The target was the lysozyme inhibitor LprI family protein from Klebsiella pneumoniae, possibly a single domain of it: MKISTMIIALLFVLINKTATAAENNFDCVKDSTTQMQIDSCASDKYKQTDKEMNELYFKLNSTLKNENLKQKSLLQSQRNWLKTRDSDCQLYTTISGGGSINNFIKLECLSEKTILRINFLKSLYKCETMPNEC
The binder was a 66-residue minibinder, which began as: EEEELLIEFARLFRYFLRQYLKNGSLSPREQRLFRALIRIYRKAEKAGSYSAVSDDLAELLKEVRQ

The two are predicted to dock like this:
């Protein structure tokens, strides 16, 4: 019983580290040993970063509800950026010439570009909510 | 074996993607190594086997790590 409890506690610690996120500083691809693991890793990373970006966009848009010109500019910027992200990552996958690695490359490209966009949207949000710290 | 080599290709493609996005470009050395990566990967595709290029890939990994 007590040995099992300690093993379970150690597993919870490891699971919590990977679950909290595993964003920029953890490299689950580096620790993967199968194609299924690297594809799942890349897919989860993209889903997480895309979700974070969309939540941040809506949060920023909400702070601008009384600023019509700023809201319109934000919408235009986001729509154009999404098109560029998707096109650039599709172009990048053509460099490899296809094959089974293509899905991984596309997902990693989307994730890495989305992380950069998140940082940009965070800086805009800071300027709108804490102007002295812009 | 084939799967391990695929994972090494995946790690290399991600490495150069990150270098490009971080710096806005690849250095001349990085460009040379990235072209080698592409050439080796396409050779494996044409052969239908990643094992066919395992020596080429091992040499590339060694140069990337320098």
């Amino acid at each position: 019983m007590k040995i099992s409890t300690m093993i379970i506690a150690l597993l919870f610690v490891l699971i919590n580290k990977t679950a909290t996120a595993a964003e920029n500083n953890f490299d689950c691809v580096k620790d993967s040993t199968t194609q299924m693991q690297i594809d799942s890793c890349a897919s989860d990373k993209y889903k997480q970063t895309d979700k974070e970006m969309n939540e941040l966009y809506f949060k920023l848009n909400s702070t601008l509800k009384n600023e019509n010109l700023k809201q319109k500019s934000l919408l235009q910027s986001q729509r154009n950026w999404l098109k560029t992200r998707d096109s650039d990552c599709q172009l990048y996958t053509t460099i490899s010439g296809g094959g089974s690695i293509n899905n991984f490359i596309k997902l990693e490209c989307l994730s890495e570009k989305t992380i950069l966009r998140i940082n940009f949207l965070k800086s805009l949000y800071k300027c709108e909510t804490m102007p002295n710290e812009c | 074996e084939e799967e391990e080599l695929l994972i090494e290709f995946a790690r290399l493609f991600r490495y150069f993607l990150r270098q490009y996005l971080k710096n806005g470009s690849l250095s001349p050395r990085e460009q040379r190594l990235f072209r080698a990566l592409i050439r080796i990967y396409r050779k494996a595709e044409k052969a239908g086997s990643y094992s066919a290029v395992s020596d080429d890939l091992a040499e590339l990994l060694k140069e990337v790590r320098q």

The conclusions about binding on this page, like the structures behind them, come from computed predictions and not from measurements.

The site on the target was a mostly nonpolar groove with charged edges. Helical residues Ile38, Tyr92, Ile95, Ile101, Phe104, Ile105 and Cys109 supplied much of the greasy surface, and loop residues Ser32 to Thr34 and Ser96 to Gly99 lay alongside. Asp27, Glu108 and Glu112 brought negative charge, Lys45 and Lys113 positive.

The starting binder met this site mainly with its first helix. Its Leu6, Ile7, Ala10, Phe13 and Leu17 faced the groove, while Arg14 and Arg18 formed salt bridges with target Asp27 and Glu112. Glu3 hydrogen-bonded to the backbone of target Gln35. From the later helices, Phe34 touched target Tyr92, Tyr41 reached the backbone of target Gly98, and Tyr50 bonded to target Ser100.

The first variant carried L6A, near the start of helix 1. What it did to predicted binding, relative to the starting design, was reduce it by a large margin, so the start remained the reference. Leu6 had rested against target Gln35 and Ile101. With Ala6 the binder could not be placed with confidence, so no new contacts can be read. Alanine probably offered too little nonpolar surface here.

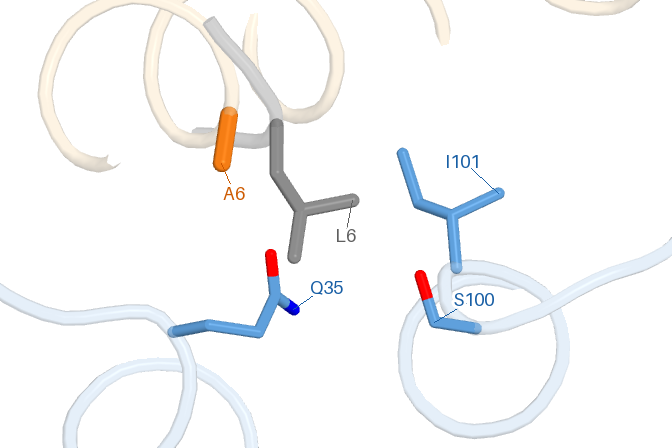
Close-up of L6A, with the old side chain in gray, the new one in orange and target residues Gln35, Ser100 and Ile101 in blue. The close-ups each come from a single predicted structure, whose polar contacts are dashed; the discussion ignores those that don't recur across predictions.

I7W changed the neighboring residue. Taken on its own, the edit appeared to disfavor binding in the predictions, and the starting design was kept. Ile7 had sat against target Thr33, Thr34 and Ile38. The placement of Trp7 was too uncertain to interpret, though the much larger side chain may have been hard to fit in the same space.

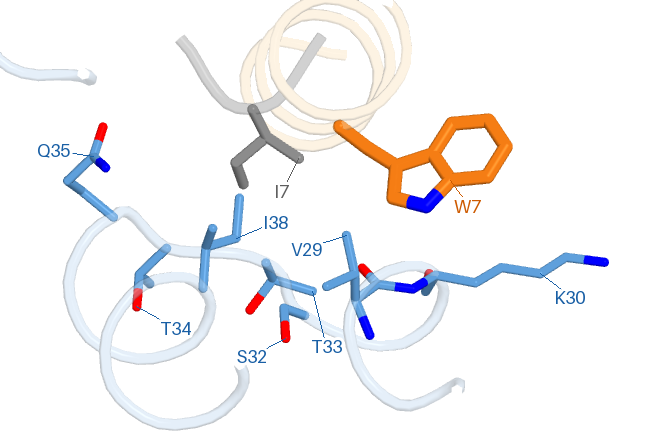
Close-up of I7W beside target residues Thr33, Thr34 and Ile38, with nearby loop residues also drawn.

It was L6F whose consequences came next: predicted binding improved greatly, and this became the best design so far. Phe6 kept the contacts of Leu6 with target Gln35 and Ile101 and added Ile38 and Ser100. Elsewhere, Phe34 lost its contact with target Tyr92, and Tyr41 its bond to the backbone of Gly98. The larger nonpolar ring at position 6 plausibly outweighed those losses.

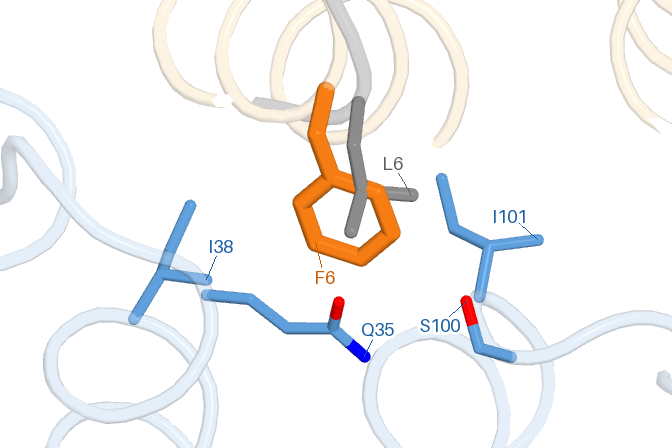
Close-up of L6F with target residues Gln35, Ile38, Ser100 and Ile101.

R14N lay in the middle of helix 1. What this variant did to predicted binding, relative to the best design so far, was reduce it severely; the L6F design stayed in place. Arg14 had formed a salt bridge with target Asp27 and touched Val29, Phe104 and Glu108. Asn14 kept only Phe104 and Glu108, and Tyr41 lost a hydrogen bond to the backbone of target Ser100. Asparagine is shorter and uncharged, so it could not replace the salt bridge, which likely contributed to the drop.

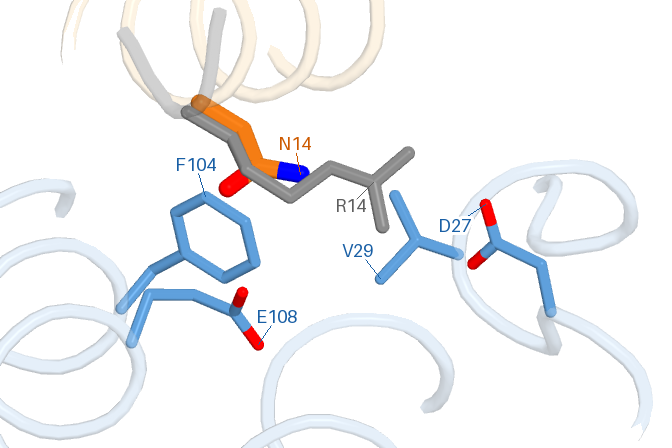
Close-up of R14N with target residues Asp27, Val29, Phe104 and Glu108.

F13L altered a residue facing the groove one position earlier. Taken on its own, it appeared to disfavor binding strongly by prediction, and it was not carried forward. Phe13 had packed against target Ser96, Ile101 and Ile105; Leu13 held the two isoleucines but lost Ser96. Arg11 gained a bond to the backbone of target Ser32, while Ile7 lost its contact with that residue. The missing aromatic ring is a likely factor.

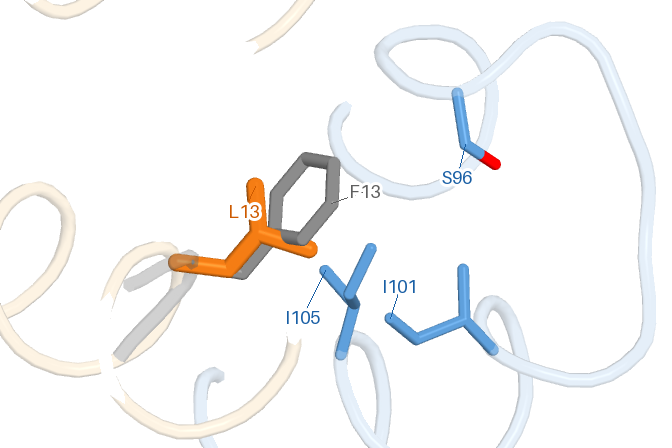
Close-up of F13L with target residues Ser96, Ile101 and Ile105.

It was F13M that was tried at the same position: predicted binding worsened, though less drastically than with leucine, and Phe13 was retained. Met13 also kept target Ile101 and Ile105 and lost Ser96. Arg11 again gained the backbone of target Ser32, but Phe6 lost Ile38 and Tyr41 lost the backbone of Ser100. Methionine is nonpolar and long but has no ring, which fits the idea that an aromatic side chain suited this spot.

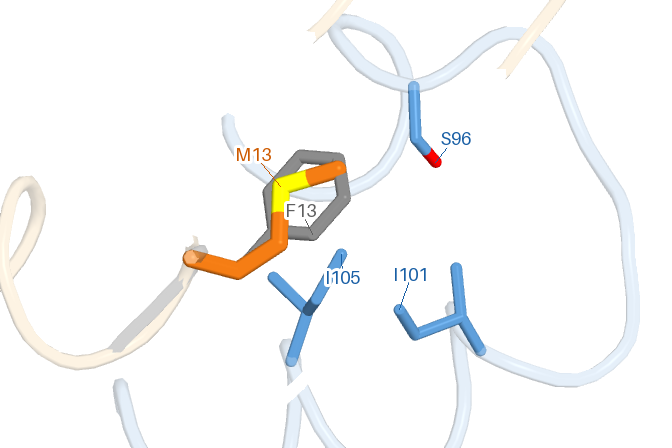
Close-up of F13M with target residues Ser96, Ile101 and Ile105.

F16S replaced a large nonpolar side chain with a small polar one. What it did to predicted binding, relative to the best design so far, was reduce it heavily, so Phe16 stayed. Yet both Phe16 and Ser16 only grazed target Tyr92, and the one recorded loss was the contact between Ile7 and target Ser32. The contacts do not account for so large a drop.

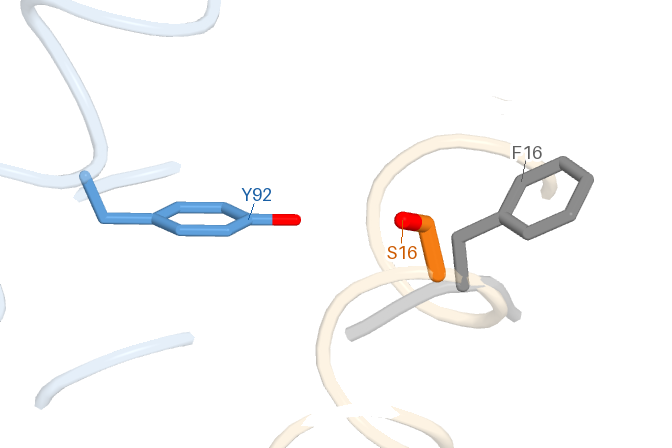
Close-up of F16S with target residue Tyr92.

F6I returned to position 6. Taken on its own, this edit appeared to disfavor binding strongly in the predictions, and Phe6 was kept. Ile6 held target Gln35 but lost Ile38, Ser100 and Ile101. Phe34 regained target Tyr92 and Tyr41 regained the backbone of Gly98, while Ile7 lost Ser32 and Arg18 lost its packing on Glu112. The smaller, ringless side chain probably covered too little of the groove, and the regained contacts did not compensate.

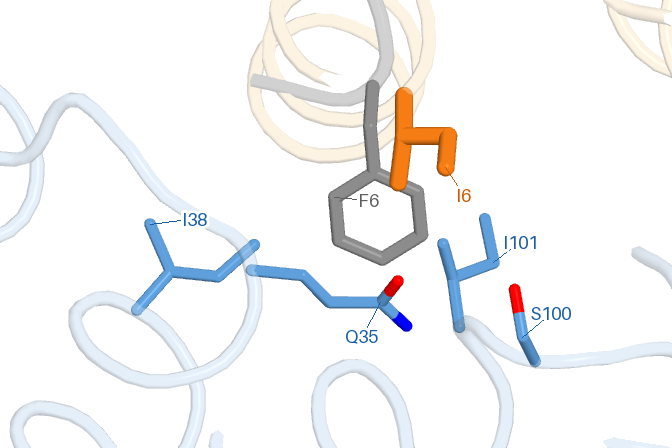
Close-up of F6I with target residues Gln35, Ile38, Ser100 and Ile101.

It was A10L, one helical turn after Phe6, whose effect was computed here: predicted binding worsened greatly, leaving the best design so far unchanged. Ala10 was a small residue resting on target Phe104. Leu10 came without a reliable placement, so its contacts are unknown. A simple reading is that the space beside Ala10 was too limited for a larger side chain.

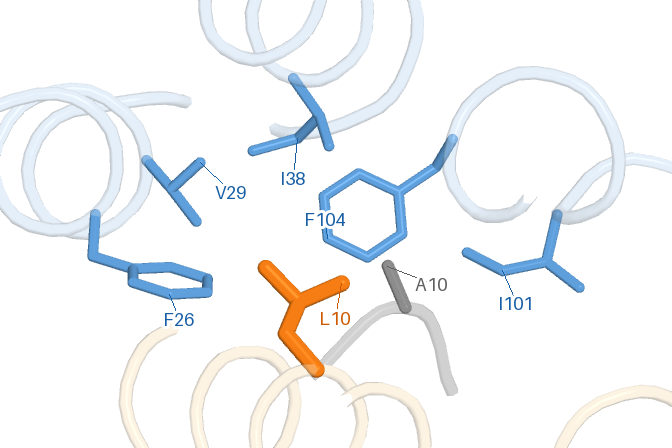
Close-up of A10L with target residues Phe26, Val29, Ile38, Ile101 and Phe104.

E3Q and A10L were then made together. What the pair did to predicted binding, relative to the best design so far, was again a large reduction, and neither edit was kept. Glu3 had touched target Thr34 and hydrogen-bonded to the backbone of Gln35, but the variant's position was too uncertain to show what Gln3 did. Since A10L alone had already been far worse, this result says little about E3Q.

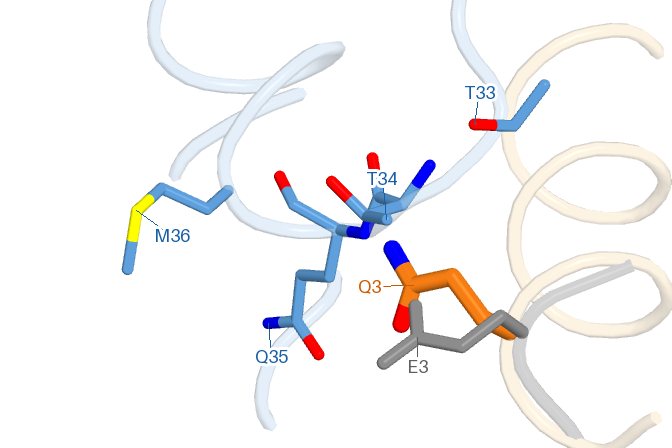
Close-up of E3Q, the variant laid onto the earlier design's pose, with target residues Thr33, Thr34, Gln35 and Met36.

R14K and L21K formed another double variant. Taken together, they appeared to disfavor binding strongly by prediction, and Arg14 and Leu21 remained. Arg14 had paired with target Asp27, and Leu21 had packed on Glu112 and Lys113. No dependable pose was available for either new lysine. R14K preserved the positive charge, whereas L21K put charge in place of a nonpolar side chain, but the two effects cannot be separated.

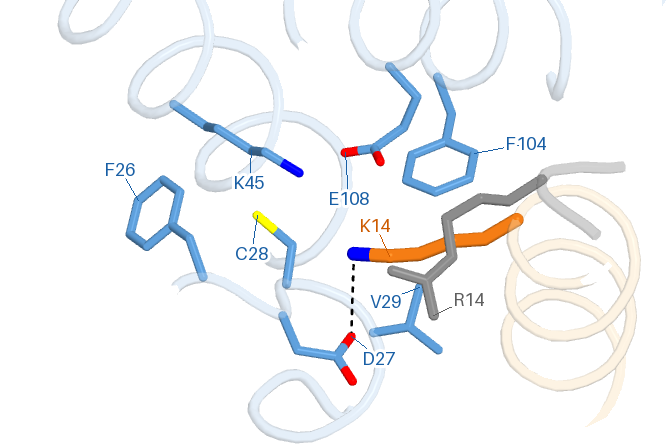
Close-up of R14K with nearby target residues including Asp27, Val29, Phe104 and Glu108.

It was R18L with F34V whose joint result followed: predicted binding worsened, and the best design so far stood. Arg18 had formed a salt bridge with target Glu112 near the like-charged Lys45; Leu18 still packed on Glu112 but had no charge to pair with it. Phe34 had touched target Ile95, and Val34 made no lasting contact. Arg14 also exchanged its salt bridge with Asp27 for one with Glu108. Either edit, or both, could have caused the loss.

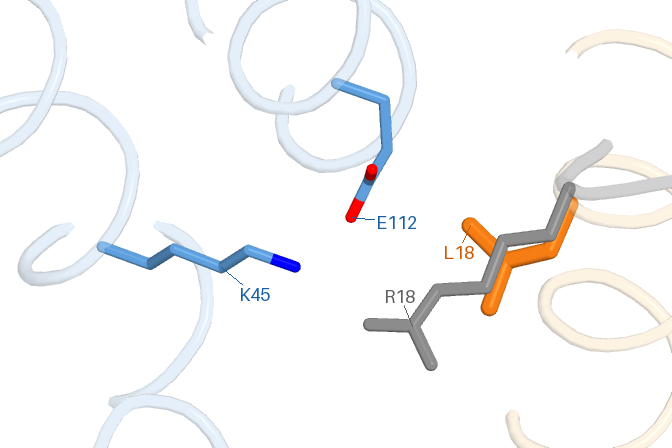
Close-up of R18L with target residues Lys45 and Glu112.

F6H kept a ring at position 6 but made it smaller and more polar. What it did to predicted binding, relative to the best design so far, was reduce it, and Phe6 was retained. His6 still touched target Gln35 and Ile101 but lost Ile38 and Ser100. Arg11 gained a bond to the backbone of Val29, and Phe34 regained Tyr92. A more polar ring was probably a poorer match for this nonpolar patch.

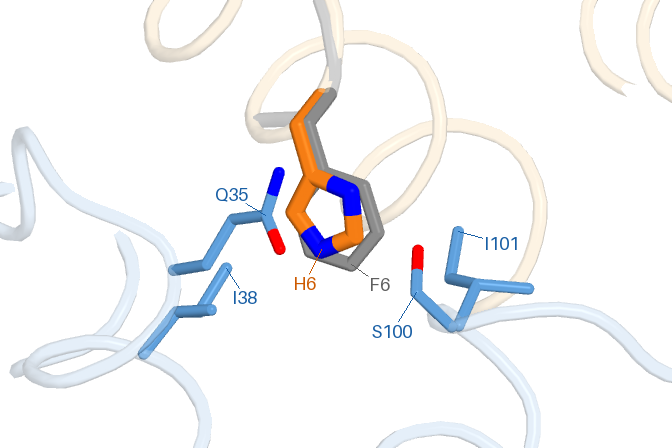
Close-up of F6H, the old binder laid onto the new pose, with target residues Gln35, Ile38, Ser100 and Ile101.

K22R lay near the end of helix 1. Taken on its own, it appeared to favor binding in the predictions, and Arg22 was carried forward in a new best design so far. Lys22 had made no lasting contact with the target, whereas Arg22 formed a salt bridge with target Glu112. Tyr20 and Leu21 also gained contacts with Tyr92. The added charge pairing offers a reasonable explanation.

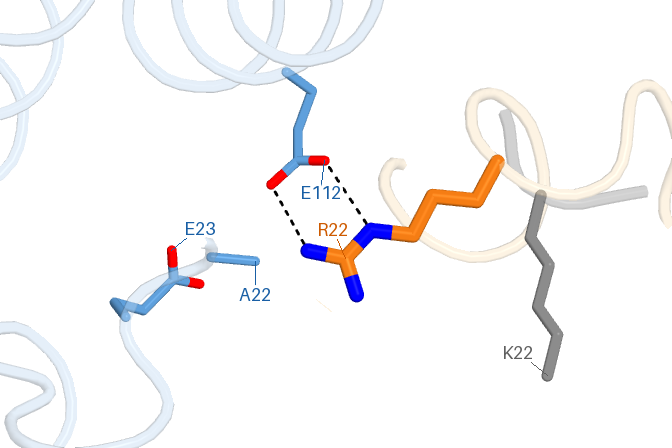
Close-up of K22R with target residues Ala22, Glu23 and Glu112.

It was R22D that reversed the charge at that position: predicted binding worsened greatly, and Arg22 stayed. Asp22 had no lasting target contact, so the salt bridge with Glu112 was gone, as were the contacts of Tyr20 and Leu21 with Tyr92. A negative side chain near the negative Glu112 was probably unfavorable.

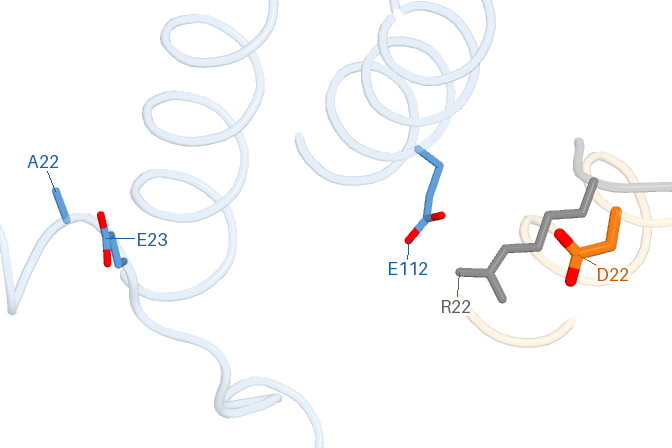
Close-up of R22D with target residues Ala22, Glu23 and Glu112.

Y20M and L21I were made together. What the pair did to predicted binding, relative to the best design so far, was improve it, and both edits were carried forward. Tyr20 had packed on target Tyr92, which Met20 only brushed. Ile21 kept the contacts of Leu21 with Tyr92, Cys109 and Glu112 and added Lys113. That extra contact may have helped, but the gain cannot be assigned to either edit.

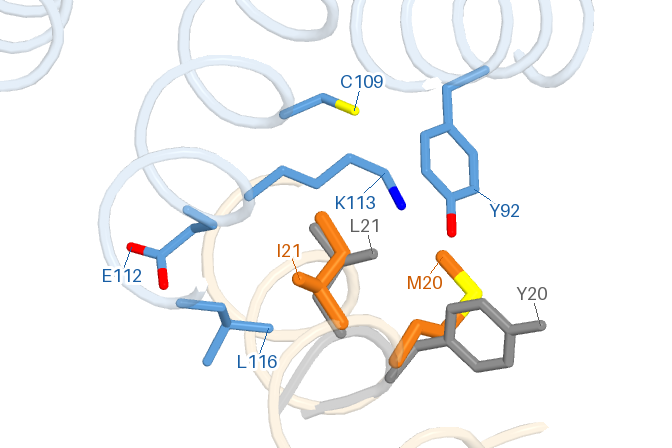
Close-up of Y20M and L21I with target residues Tyr92, Cys109, Glu112, Lys113 and Leu116.

S27T changed a loop residue after helix 1. Taken on its own, it appeared close to binding-neutral in the predictions, and Ser27 was kept. Neither Ser27 nor Thr27 made a lasting contact with the target, and both are small and polar, so little change was to be expected.

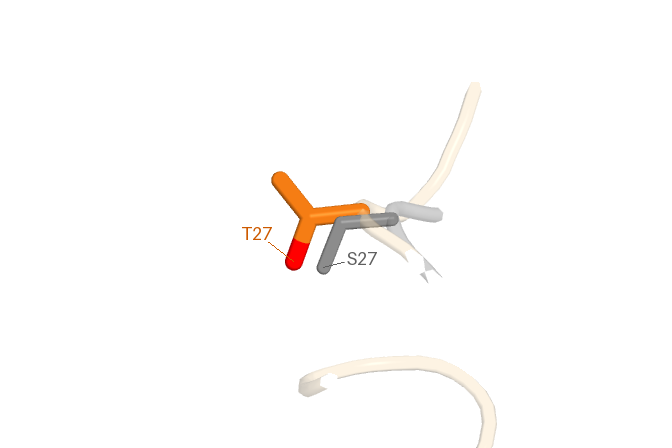
Close-up of S27T, where no target residue is near enough to be drawn.

It was E3D whose effect was computed at the start of helix 1: predicted binding held at about the same level, and Glu3 remained. Asp3 kept the contact with target Thr34 and the hydrogen bond to the backbone of Gln35. Both side chains carry a negative charge, and the shorter one evidently still reached in the model.

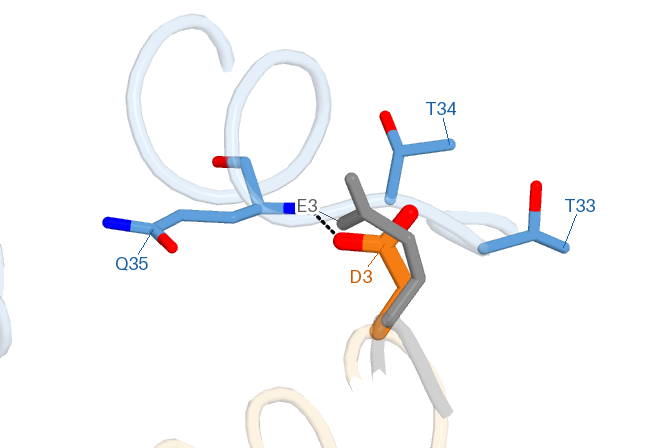
Close-up of E3D with target residues Thr33, Thr34 and Gln35.

A10W placed a very large side chain at position 10. What it did to predicted binding, relative to the best design so far, was reduce it greatly, so Ala10 stayed. Trp10 touched target Gln35, Ile38 and Ile101 as well as Phe104. However, Glu3 lost Thr34 and its bond to the backbone of Gln35, and Phe6 gave up Gln35 for Ser32 and Thr33. The bulk probably disturbed neighboring contacts, so more contact at one residue did not mean a better prediction.

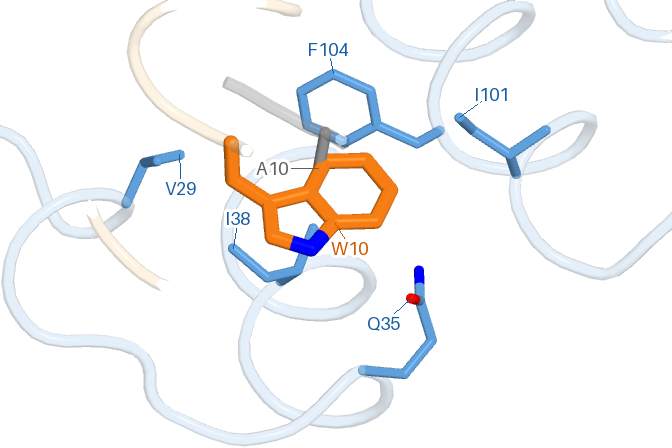
Close-up of A10W with target residues Val29, Gln35, Ile38, Ile101 and Phe104.

The overall best was therefore the design carrying L6F, K22R, Y20M and L21I, predicted to bind far better than the start: EEEELFIEFARLFRYFLRQMIRNGSLSPREQRLFRALIRIYRKAEKAGSYSAVSDDLAELLKEVRQ

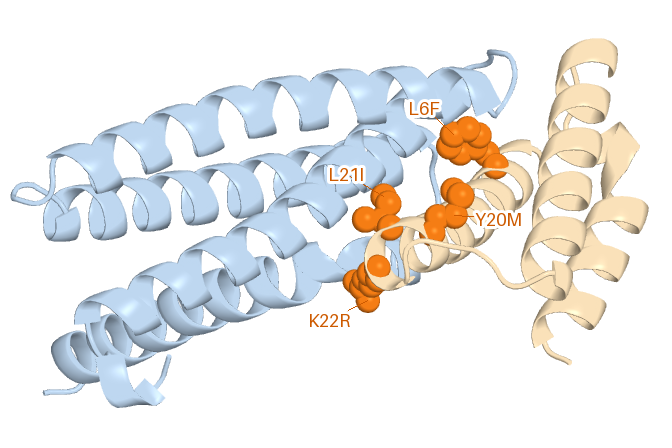
The whole final complex, with the target in pale blue, the binder in pale orange and the side chains that differ from the start as orange spheres.

For this target, the predictions favored a first helix with a nonpolar face and positive charge toward its far end. Position 6 wanted a large, nonpolar aromatic side chain against Gln35, Ile38, Ser100 and Ile101: phenylalanine surpassed leucine, and alanine, isoleucine and histidine all fell short of the residue they replaced. Position 13 also favored phenylalanine, beside Ser96, Ile101 and Ile105. Position 10 favored alanine, since both larger residues tried there did far worse, and isoleucine was preferred to tryptophan at position 7.

Charge mattered around the groove. Arginine at 14 suited Asp27 and Glu108, with asparagine a poor substitute; lysine there was tested only alongside L21K. Arginine at 22 suited Glu112, and aspartate there was best avoided. Arginine at 18 also paired with Glu112, but its value was not isolated from that of Phe34. At position 3, glutamate and aspartate served about equally well.

Some lessons remain open. Methionine at 20 and isoleucine at 21 worked as a pair, with no way to divide the credit. Phenylalanine at 16 seemed important for reasons the target contacts did not show, and position 27 tolerated a small polar change. Overall, the predictions favored filling the groove at 6 and 13, keeping 10 small, and matching positive side chains to the target's acidic residues.